# A nanobody against a MarR family protein from Planctomycetota

Target, the MarR family protein: MPKKLPQKRRPPVGTAVATPASKKKAGVASPADSLASRPPSWTFLTNHAHAIILLSQEPSIILREVAVRIGITERAVQRIIAELEEAGYIEKHKVGRQNHYRILASQPLRHPIENHRTIGDLLDLIRRGR

Starting binder, a 122-residue nanobody: QVQLQESGGGLVQAGGSLRLSCAASGNTSGISITGWYRQAPGKEREFVAGINSRGTADYADSVKGRFTISRDNAKNTVYLQMNSLKPEDTAVYYCAVFVRSKRSPYTSKRYWGQGTQVTVSS

Modelled complex:
């Protein structure tokens, strides 16, 4: 199941009814049929970006809710959080019984195309563009 | 690989000021941010302030407006100017750097200094 993206998404699927429409490309029926059966589309931002956006907005969000909001498994969210911690983008600490996440906003982005900007710049872009 | 030397700690009365310095030496080429953390007795180490190589800074809410982080790239040194000090600021202050791995871009390694004591008397 997993792809080029930074992590493996959760499973297809533990449901009795699954609709992986993208795997049905062997015959084109009609334009409406193609649109209706298409698999999930790509997005410009990765699930890492989605996770850290949510953490910046709701620092004490529980990871099960992060999973629901992104549309991936909680196991995938846990891996993303660990990767963000290892890369120095977030730090976790307890506030009472809840995890609280701090964003290290001055940390530069990683890819050479964008590493002149910070994770704080990315988060500002999403916030300010509303 | 990276060595950090803190200085500037000491005893100061409430309302006073101190300036901490963190000089980095060794292989500093991968440093993505330099930060100050502090630990009071019986408490967890907490973030105070951080700055990247281009000068972008961030601060913990508890110190905003009172502390200023800055850097001198020529000296590989980061400063923490602490003004309007309170007894609650009493802690061991640690400099830390995050160094990005050239071999594994998904990881950073954090290196810590030895710490410098700041004591604010009432």
């Amino acid at each position: 199941m997993p792809k080029k993206l930074p992590q493996k998404r959760r499973p297809p699927v533990g449901t009795a009814v699954a609709t992986p429409a993208s795997k049905k490309k062997a015959g084109v029926a009609s334009p409406a049929d193609s649109l209706a059966s298409r698999p999930p589309s790509w997005t410009f931002l990765t699930n890492h970006a989605h996770a850290i956006i949510l953490l910046s907005q709701e620092p004490s969000i529980i990871l099960r809710e992060v999973a629901v909001r992104i549309g991936i498994t909680e196991r995938a969210v846990q891996r993303i959080i660990a990767e963000l911690e290892e890369a120095g983008y977030i730090e976790k600490h307890k506030v009472g019984r809840q995890n609280h996440y701090r964003i290290l906003a001055s940390q530069p982005l990683r890819h050479p195309i964008e590493n002149h900007r910070t994770i704080g710049d990315l988060l500002d872009l999403i916030r300010r563009g509303r | 690989q990276v060595q950090l030397q803190e200085s500037g700690g000491g005893l100061v009365q409430a309302g006073g000021s101190l300036r901490l310095s963190c000089a980095a030496s060794g292989n500093t080429s991968g440093i993505s941010i330099t930060g100050w953390y502090r630990q009071a007795p019986g408490k967890e180490r907490e973030f105070v302030a951080g700055i990247n190589s281009r000068g972008t800074a961030d601060y913990a809410d508890s110190v905003k407006g009172r502390f200023t982080i800055s850097r001198d790239n020529a000296k590989n040194t980061v400063y923490l100017q602490m003004n309007s000090l309170k007894p609650e600021d009493t802690a061991v202050y640690y400099c830390a750097v995050f160094v990005r791995s050239k071999r594994s871009p998904y990881t950073s390694k954090r290196y810590w200094g030895q710490g410098t004591q700041v004591t604010v008397s009432s």

The site centres on a target loop running from L104 to R110. Beside it lie the strand residues E91 and R102, and a helix end, E86 and A87, that leads into G88 and Y89. The nanobody meets this surface with its three binding loops (CDR1, CDR2 and CDR3) and with its framework residues Y37 and F47, which touch target E91 and R102 respectively.

All structures and outcomes here are computed predictions, plausible but untested by experiment. Numbering runs sequentially along each chain and follows no antibody scheme. Each trial makes replacements in the working design, meaning the best design so far, and is compared with it.

## CDR2 and the central loop

The first trial is G50P, at a CDR2 glycine that only grazes target S106. The complex bearing G50P is predicted to be far looser than that of the starting design. The variant cannot be placed on the target with confidence, perhaps because proline adds bulk and restricts a backbone that glycine leaves free. G50 stays.

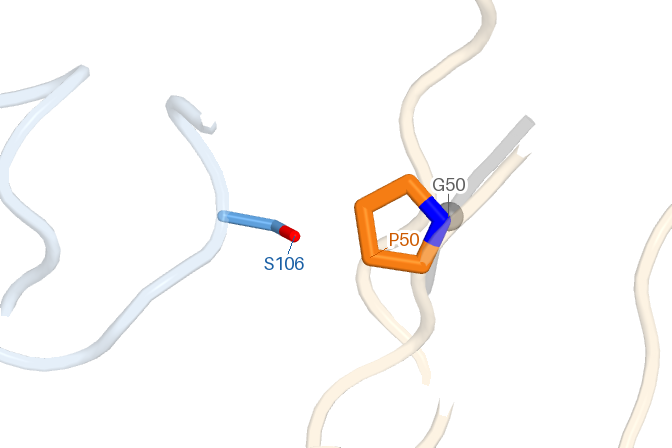
G50P is shown beside target S106, with the old side chain in gray, the new one in orange and the target in blue. Dashes in these pictures mark polar contacts in a single prediction; the description keeps to bonds found in a majority of the models.

Binder N52, also in CDR2, hydrogen-bonds to the backbone of target S106 and rests against P108. Evaluated with N52H, the binder is expected to bind far more weakly than the working design. No reliable binding geometry emerges. The larger histidine ring probably cannot offer a hydrogen bond from the spot that the compact amide occupies.

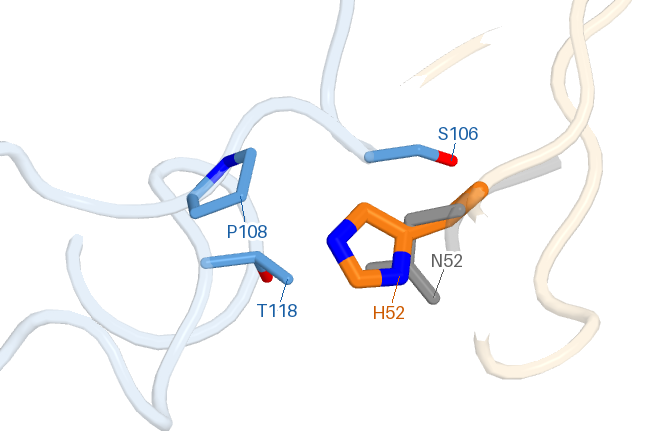
N52H is shown with target S106, P108 and T118.

## Around target G88, Q107 and R102

The next trial pairs F98K with S108Y in CDR3. Binder F98 lies against target G88 and L104, while binder S108 brushes target E86 and A87. According to the structural model, the pair greatly decreases binding, and the nanobody's position becomes uncertain. Burying a lysine charge could be costly, as could crowding the helix end with tyrosine, but the trial cannot separate the two.

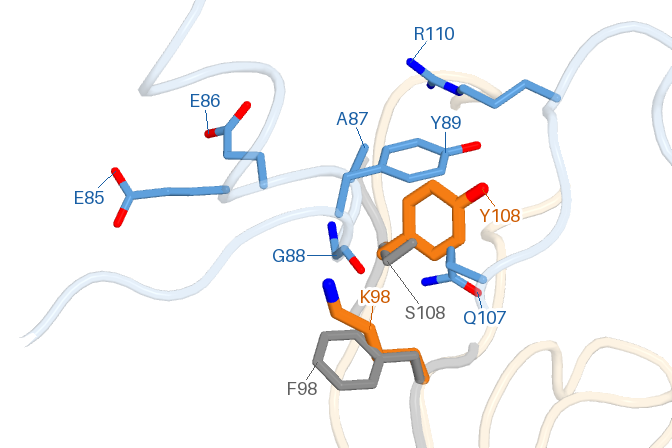
The F98K and S108Y variant is laid onto the earlier design's pose, near target E85 to Y89, Q107 and R110.

In CDR1, S32G removes a side chain from a residue that hydrogen-bonds to target Q107. The variant's predicted grip on the target loosens sharply, and its contacts cannot be assigned reliably. The missing hydroxyl and a more flexible loop are both plausible causes.

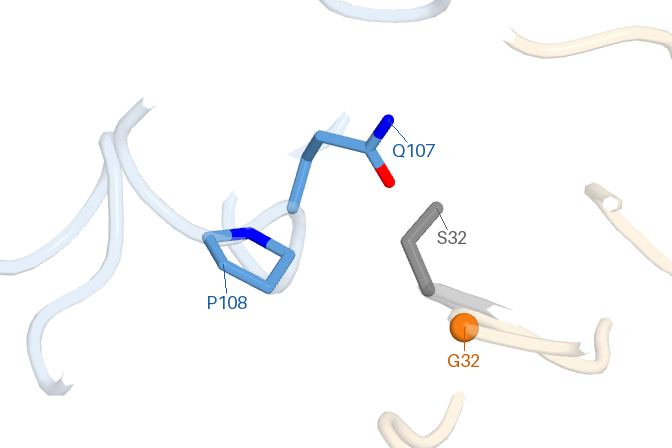
S32G is shown with target Q107 and P108.

D58N turns a CDR2 carboxylate into an amide. The aspartate forms a salt bridge with target R102 and a hydrogen bond to the backbone of A105. Relative to the working design, D58N greatly weakens the modelled association, leaving no trustworthy arrangement of the complex. Since the two side chains are nearly the same size, charge or hydrogen-bonding pattern probably matters here. The starting sequence remains the working design.

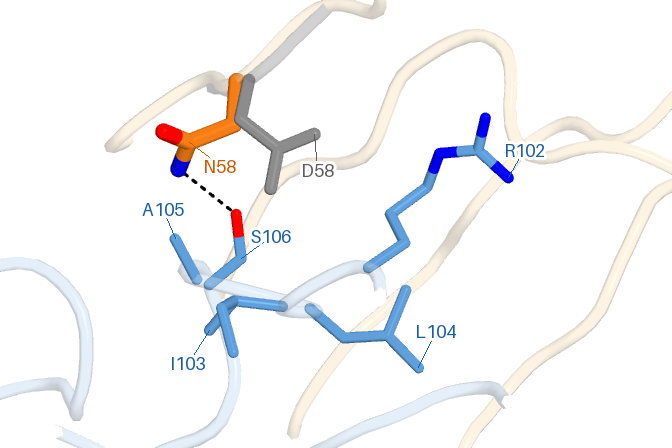
D58N is shown with the target stretch from R102 to S106.

## The helix end and the loop surface

T107K lengthens a CDR3 residue that has only glancing contact with target R110. The resulting complex is predicted to be tighter, and T107K enters the working design. The lysine lies along target E86 and forms a salt bridge with it, a likely source of the gain, since threonine has neither the reach nor the charge. Elsewhere, binder T56 meets target T118, and binder R100 stops leaning on target R110.

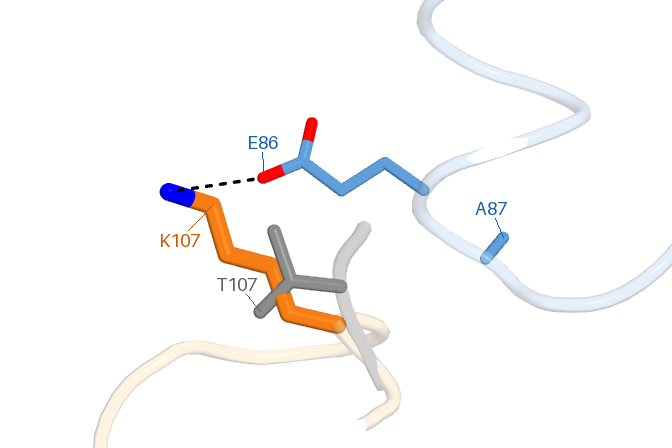
T107K is shown with target E86 and A87.

I33L and S108I come together. Binder I33, in CDR1, sits against target L104, S106 and Q107, and binder S108 now hydrogen-bonds to the backbones of target E86 and A87. This binder is computed to bind more strongly than the working design, so both replacements are carried forward.

L33 keeps the same neighbours, while I108 retains the backbone bond to E86 and trades the other for packing against target A87 and G88. Binder F47 also reaches target L104, and the backbones of binder T56 and D58 bond to target S106, although binder N52 and T56 lose some packing. A better nonpolar fit is plausible, but neither replacement can be credited alone.

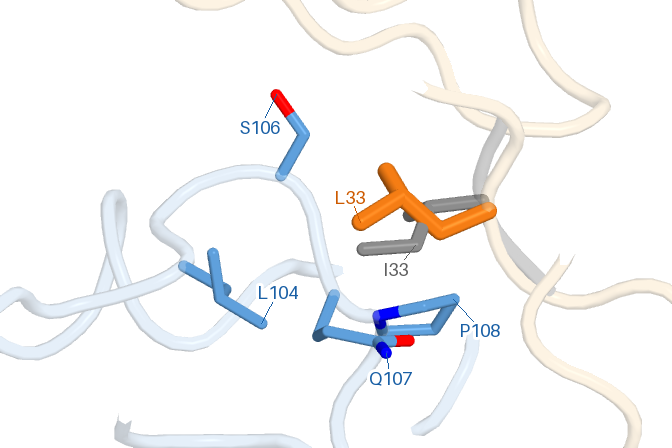
I33L is shown with target L104, S106, Q107 and P108.

## The flanks of CDR2 and CDR3

The next trial combines R54K in CDR2 with Y106K in CDR3. Binder R54 rests on target H116, and binder Y106 lies against target R110 while bonding to it through the backbone. The model indicates that the pair decreases binding, and it is set aside.

K54 hydrogen-bonds to the backbone of target H116 and K106 keeps its backbone bond, but both lose their packing. Among other shifts, binder I108 loses its bond to target E86. Lysine may be a poor substitute for these flat groups, and K106 may also be repelled by target R110.

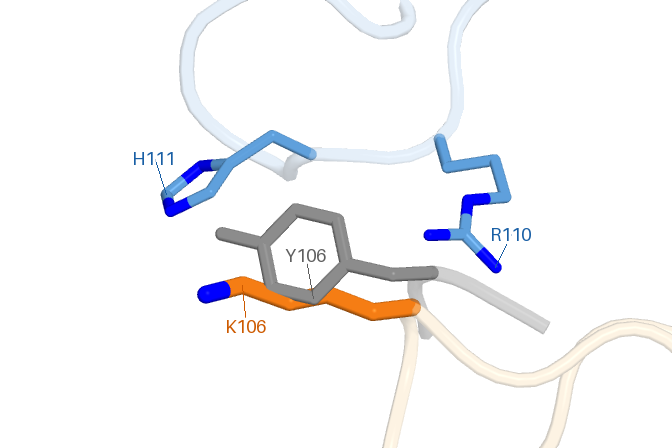
Y106K is shown near target R110 and H111, with the old binder laid onto the new pose.

A57P alters a CDR2 residue that skims target S106, and the accompanying I108S removes the isoleucine lying on target A87 and G88. The variant's predicted grip neither tightens nor loosens appreciably, so the working design stands. P57 makes a backbone hydrogen bond to target S106, while binder S108 keeps the backbone bond to target E86 and still touches A87. The isoleucine may be dispensable, unless the two replacements offset each other.

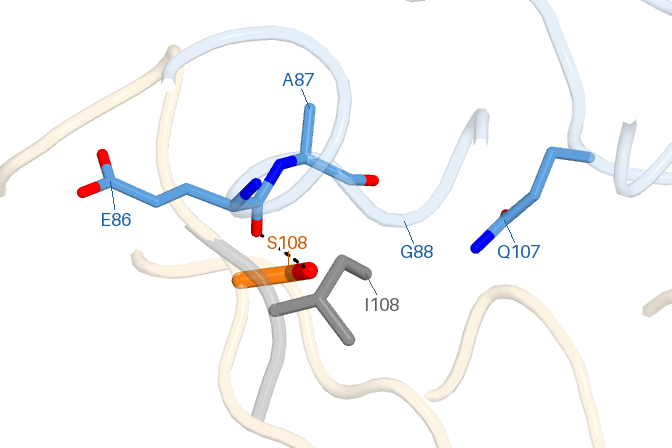
I108S is shown with target E86, A87, G88 and Q107.

R54Y puts an aromatic ring in place of the binder arginine that rests on target H116. Relative to the working design, it weakens the predicted association severely and is not kept. The tyrosine still touches H116, binder N52 regains packing on target S106 and P108, and binder F47 parts from target L104. These modest changes do not explain so large a loss.

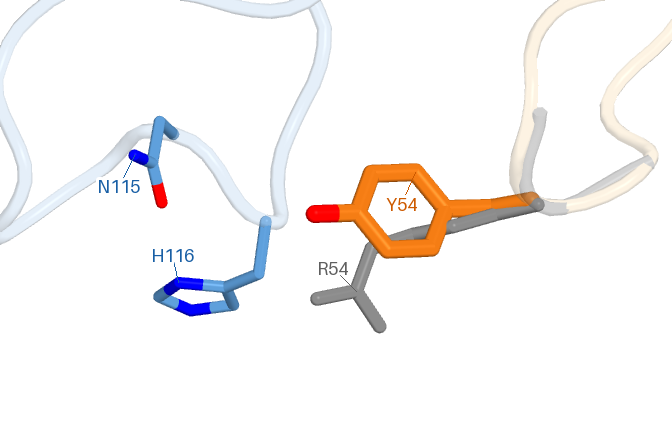
R54Y is shown with target N115 and H116.

T56V and R110K are tried together. Binder T56 bonds through its backbone to target S106, and the binder's own R110, initially paired with target E91, by now only grazes E85, G88, I90 and E91. The complex bearing both is predicted to be tighter, and both join the working design. V56 keeps the backbone bond and touches target T118, while K110 restores the salt bridge to E91. The added packing, the recovered charge pair or both may be responsible.

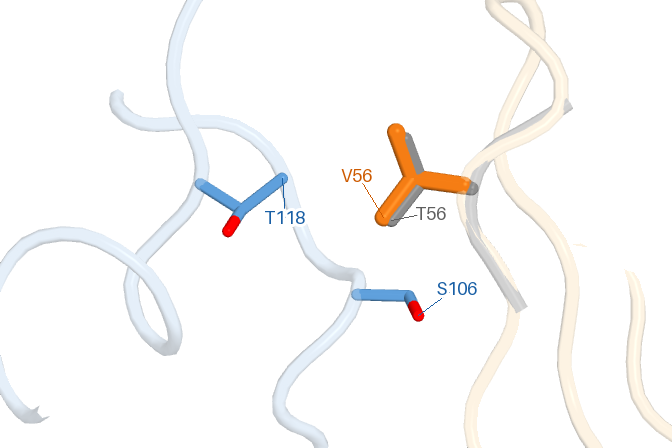
T56V is shown with target S106 and T118.

Binder S101, in CDR3, has no lasting contact with the target. Evaluated with S101L, the binder is expected to bind about as strongly as the working design. Leucine finds no steady partner either, which probably explains the indifference, and S101 stays.

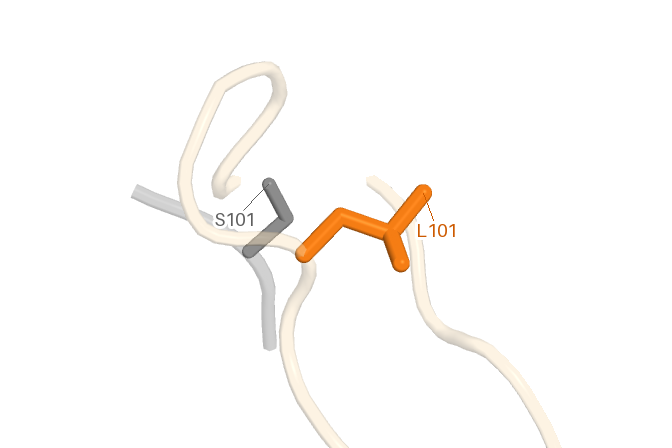
S101L is shown with no target residue close enough to be drawn.

## Along the loop from target L104 to R110

L33Q places an amide where the CDR1 leucine meets target L104, S106 and Q107. According to the model, it greatly decreases binding, so L33 is retained. Glutamine hydrogen-bonds to S106 and still touches Q107, but loses L104. Binder F47 also leaves L104, and binder V56 loses its hold on target S106 and T118. The new hydrogen bond apparently cannot repay the loss of the nonpolar contact that both leucine and isoleucine supply.

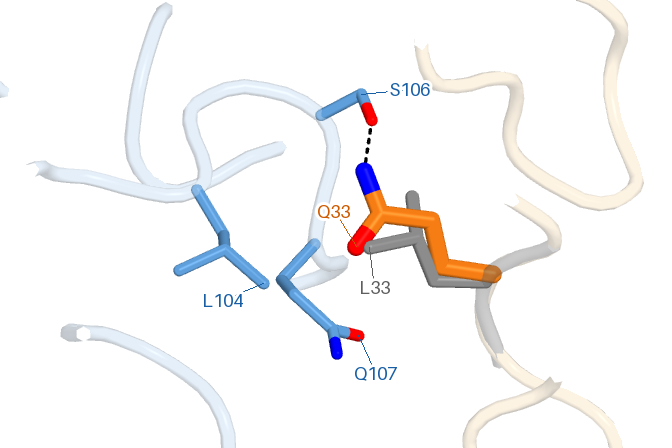
L33Q is shown with target L104, S106 and Q107.

F98H exchanges the CDR3 ring lying on target G88 and L104 for a smaller, polar one. The variant's predicted grip tightens, and F98H is adopted. Histidine gives up L104 but stays against G88 and hydrogen-bonds to target Q107, while binder N52 regains target P108. Its likely advantage is that it adds a polar bond while remaining a flat ring, a shape that the lysine tried earlier lacks.

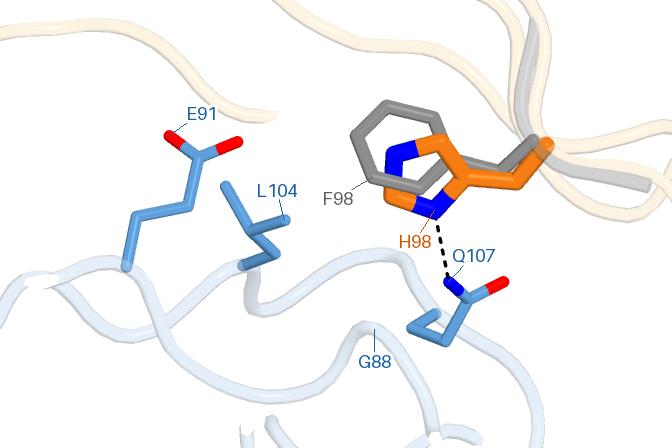
F98H is shown with target G88, E91, L104 and Q107.

P105L replaces a CDR3 proline in faint contact with target R110. Relative to the working design, it leaves the modelled association about the same and is not carried forward. L105 makes a backbone hydrogen bond to target R110, but binder Y106 no longer packs against that arginine, so gain and loss may cancel.

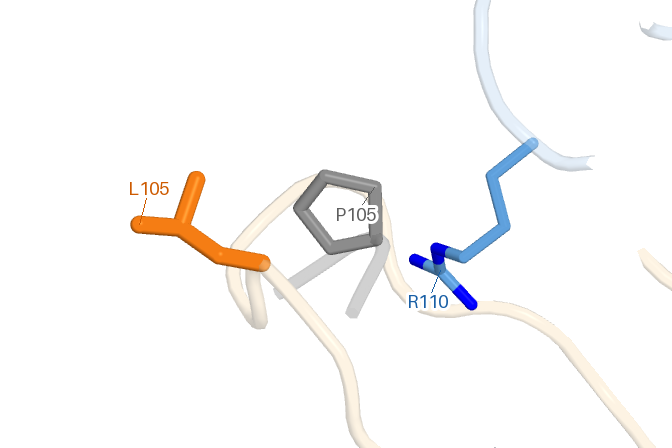
P105L is shown with target R110.

## The whole interface

The best design carries I33L, T56V, F98H, T107K, S108I and R110K. It is predicted to bind far better than the starting nanobody, and its interface is modelled with confidence.

Final binder: QVQLQESGGGLVQAGGSLRLSCAASGNTSGISLTGWYRQAPGKEREFVAGINSRGVADYADSVKGRFTISRDNAKNTVYLQMNSLKPEDTAVYYCAVHVRSKRSPYKIKKYWGQGTQVTVSS

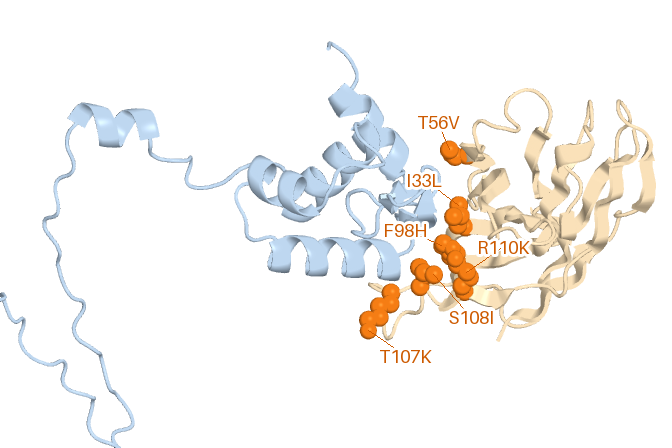
The whole final complex is shown with the target in pale blue, the binder in pale orange and the side chains that differ from the start as orange spheres.

At the target's central loop, the predictions favor a nonpolar side chain at binder position 33 against target L104, supported by framework F47. Around it they favor compact polar groups: binder S32 and H98 for target Q107, and binder N52 and D58 for the loop's backbone. Aspartate is preferred to asparagine at 58, although its salt bridge is absent from the final model. Binder Y37 and R100 also supply hydrogen bonds, but no trial tests them.

At the edges, the favored design has lysines at binder positions 107 and 110, the first ending up packed against target E86 and the second salt-bridged to target E91. It keeps binder R54 on target H116 and binder Y106 on target R110. Binder positions 56 and 108 bond through their backbones and accept branched nonpolar side chains, whereas leucine at 101 or 105 brings no evident benefit.

The predictions argue against proline at binder position 50, glycine at 32, glutamine at 33, histidine at 52 and tyrosine at 54, and against the pairs F98K with S108Y and R54K with Y106K. Overall, they favor adding polar contacts while keeping the target's central loop closely packed.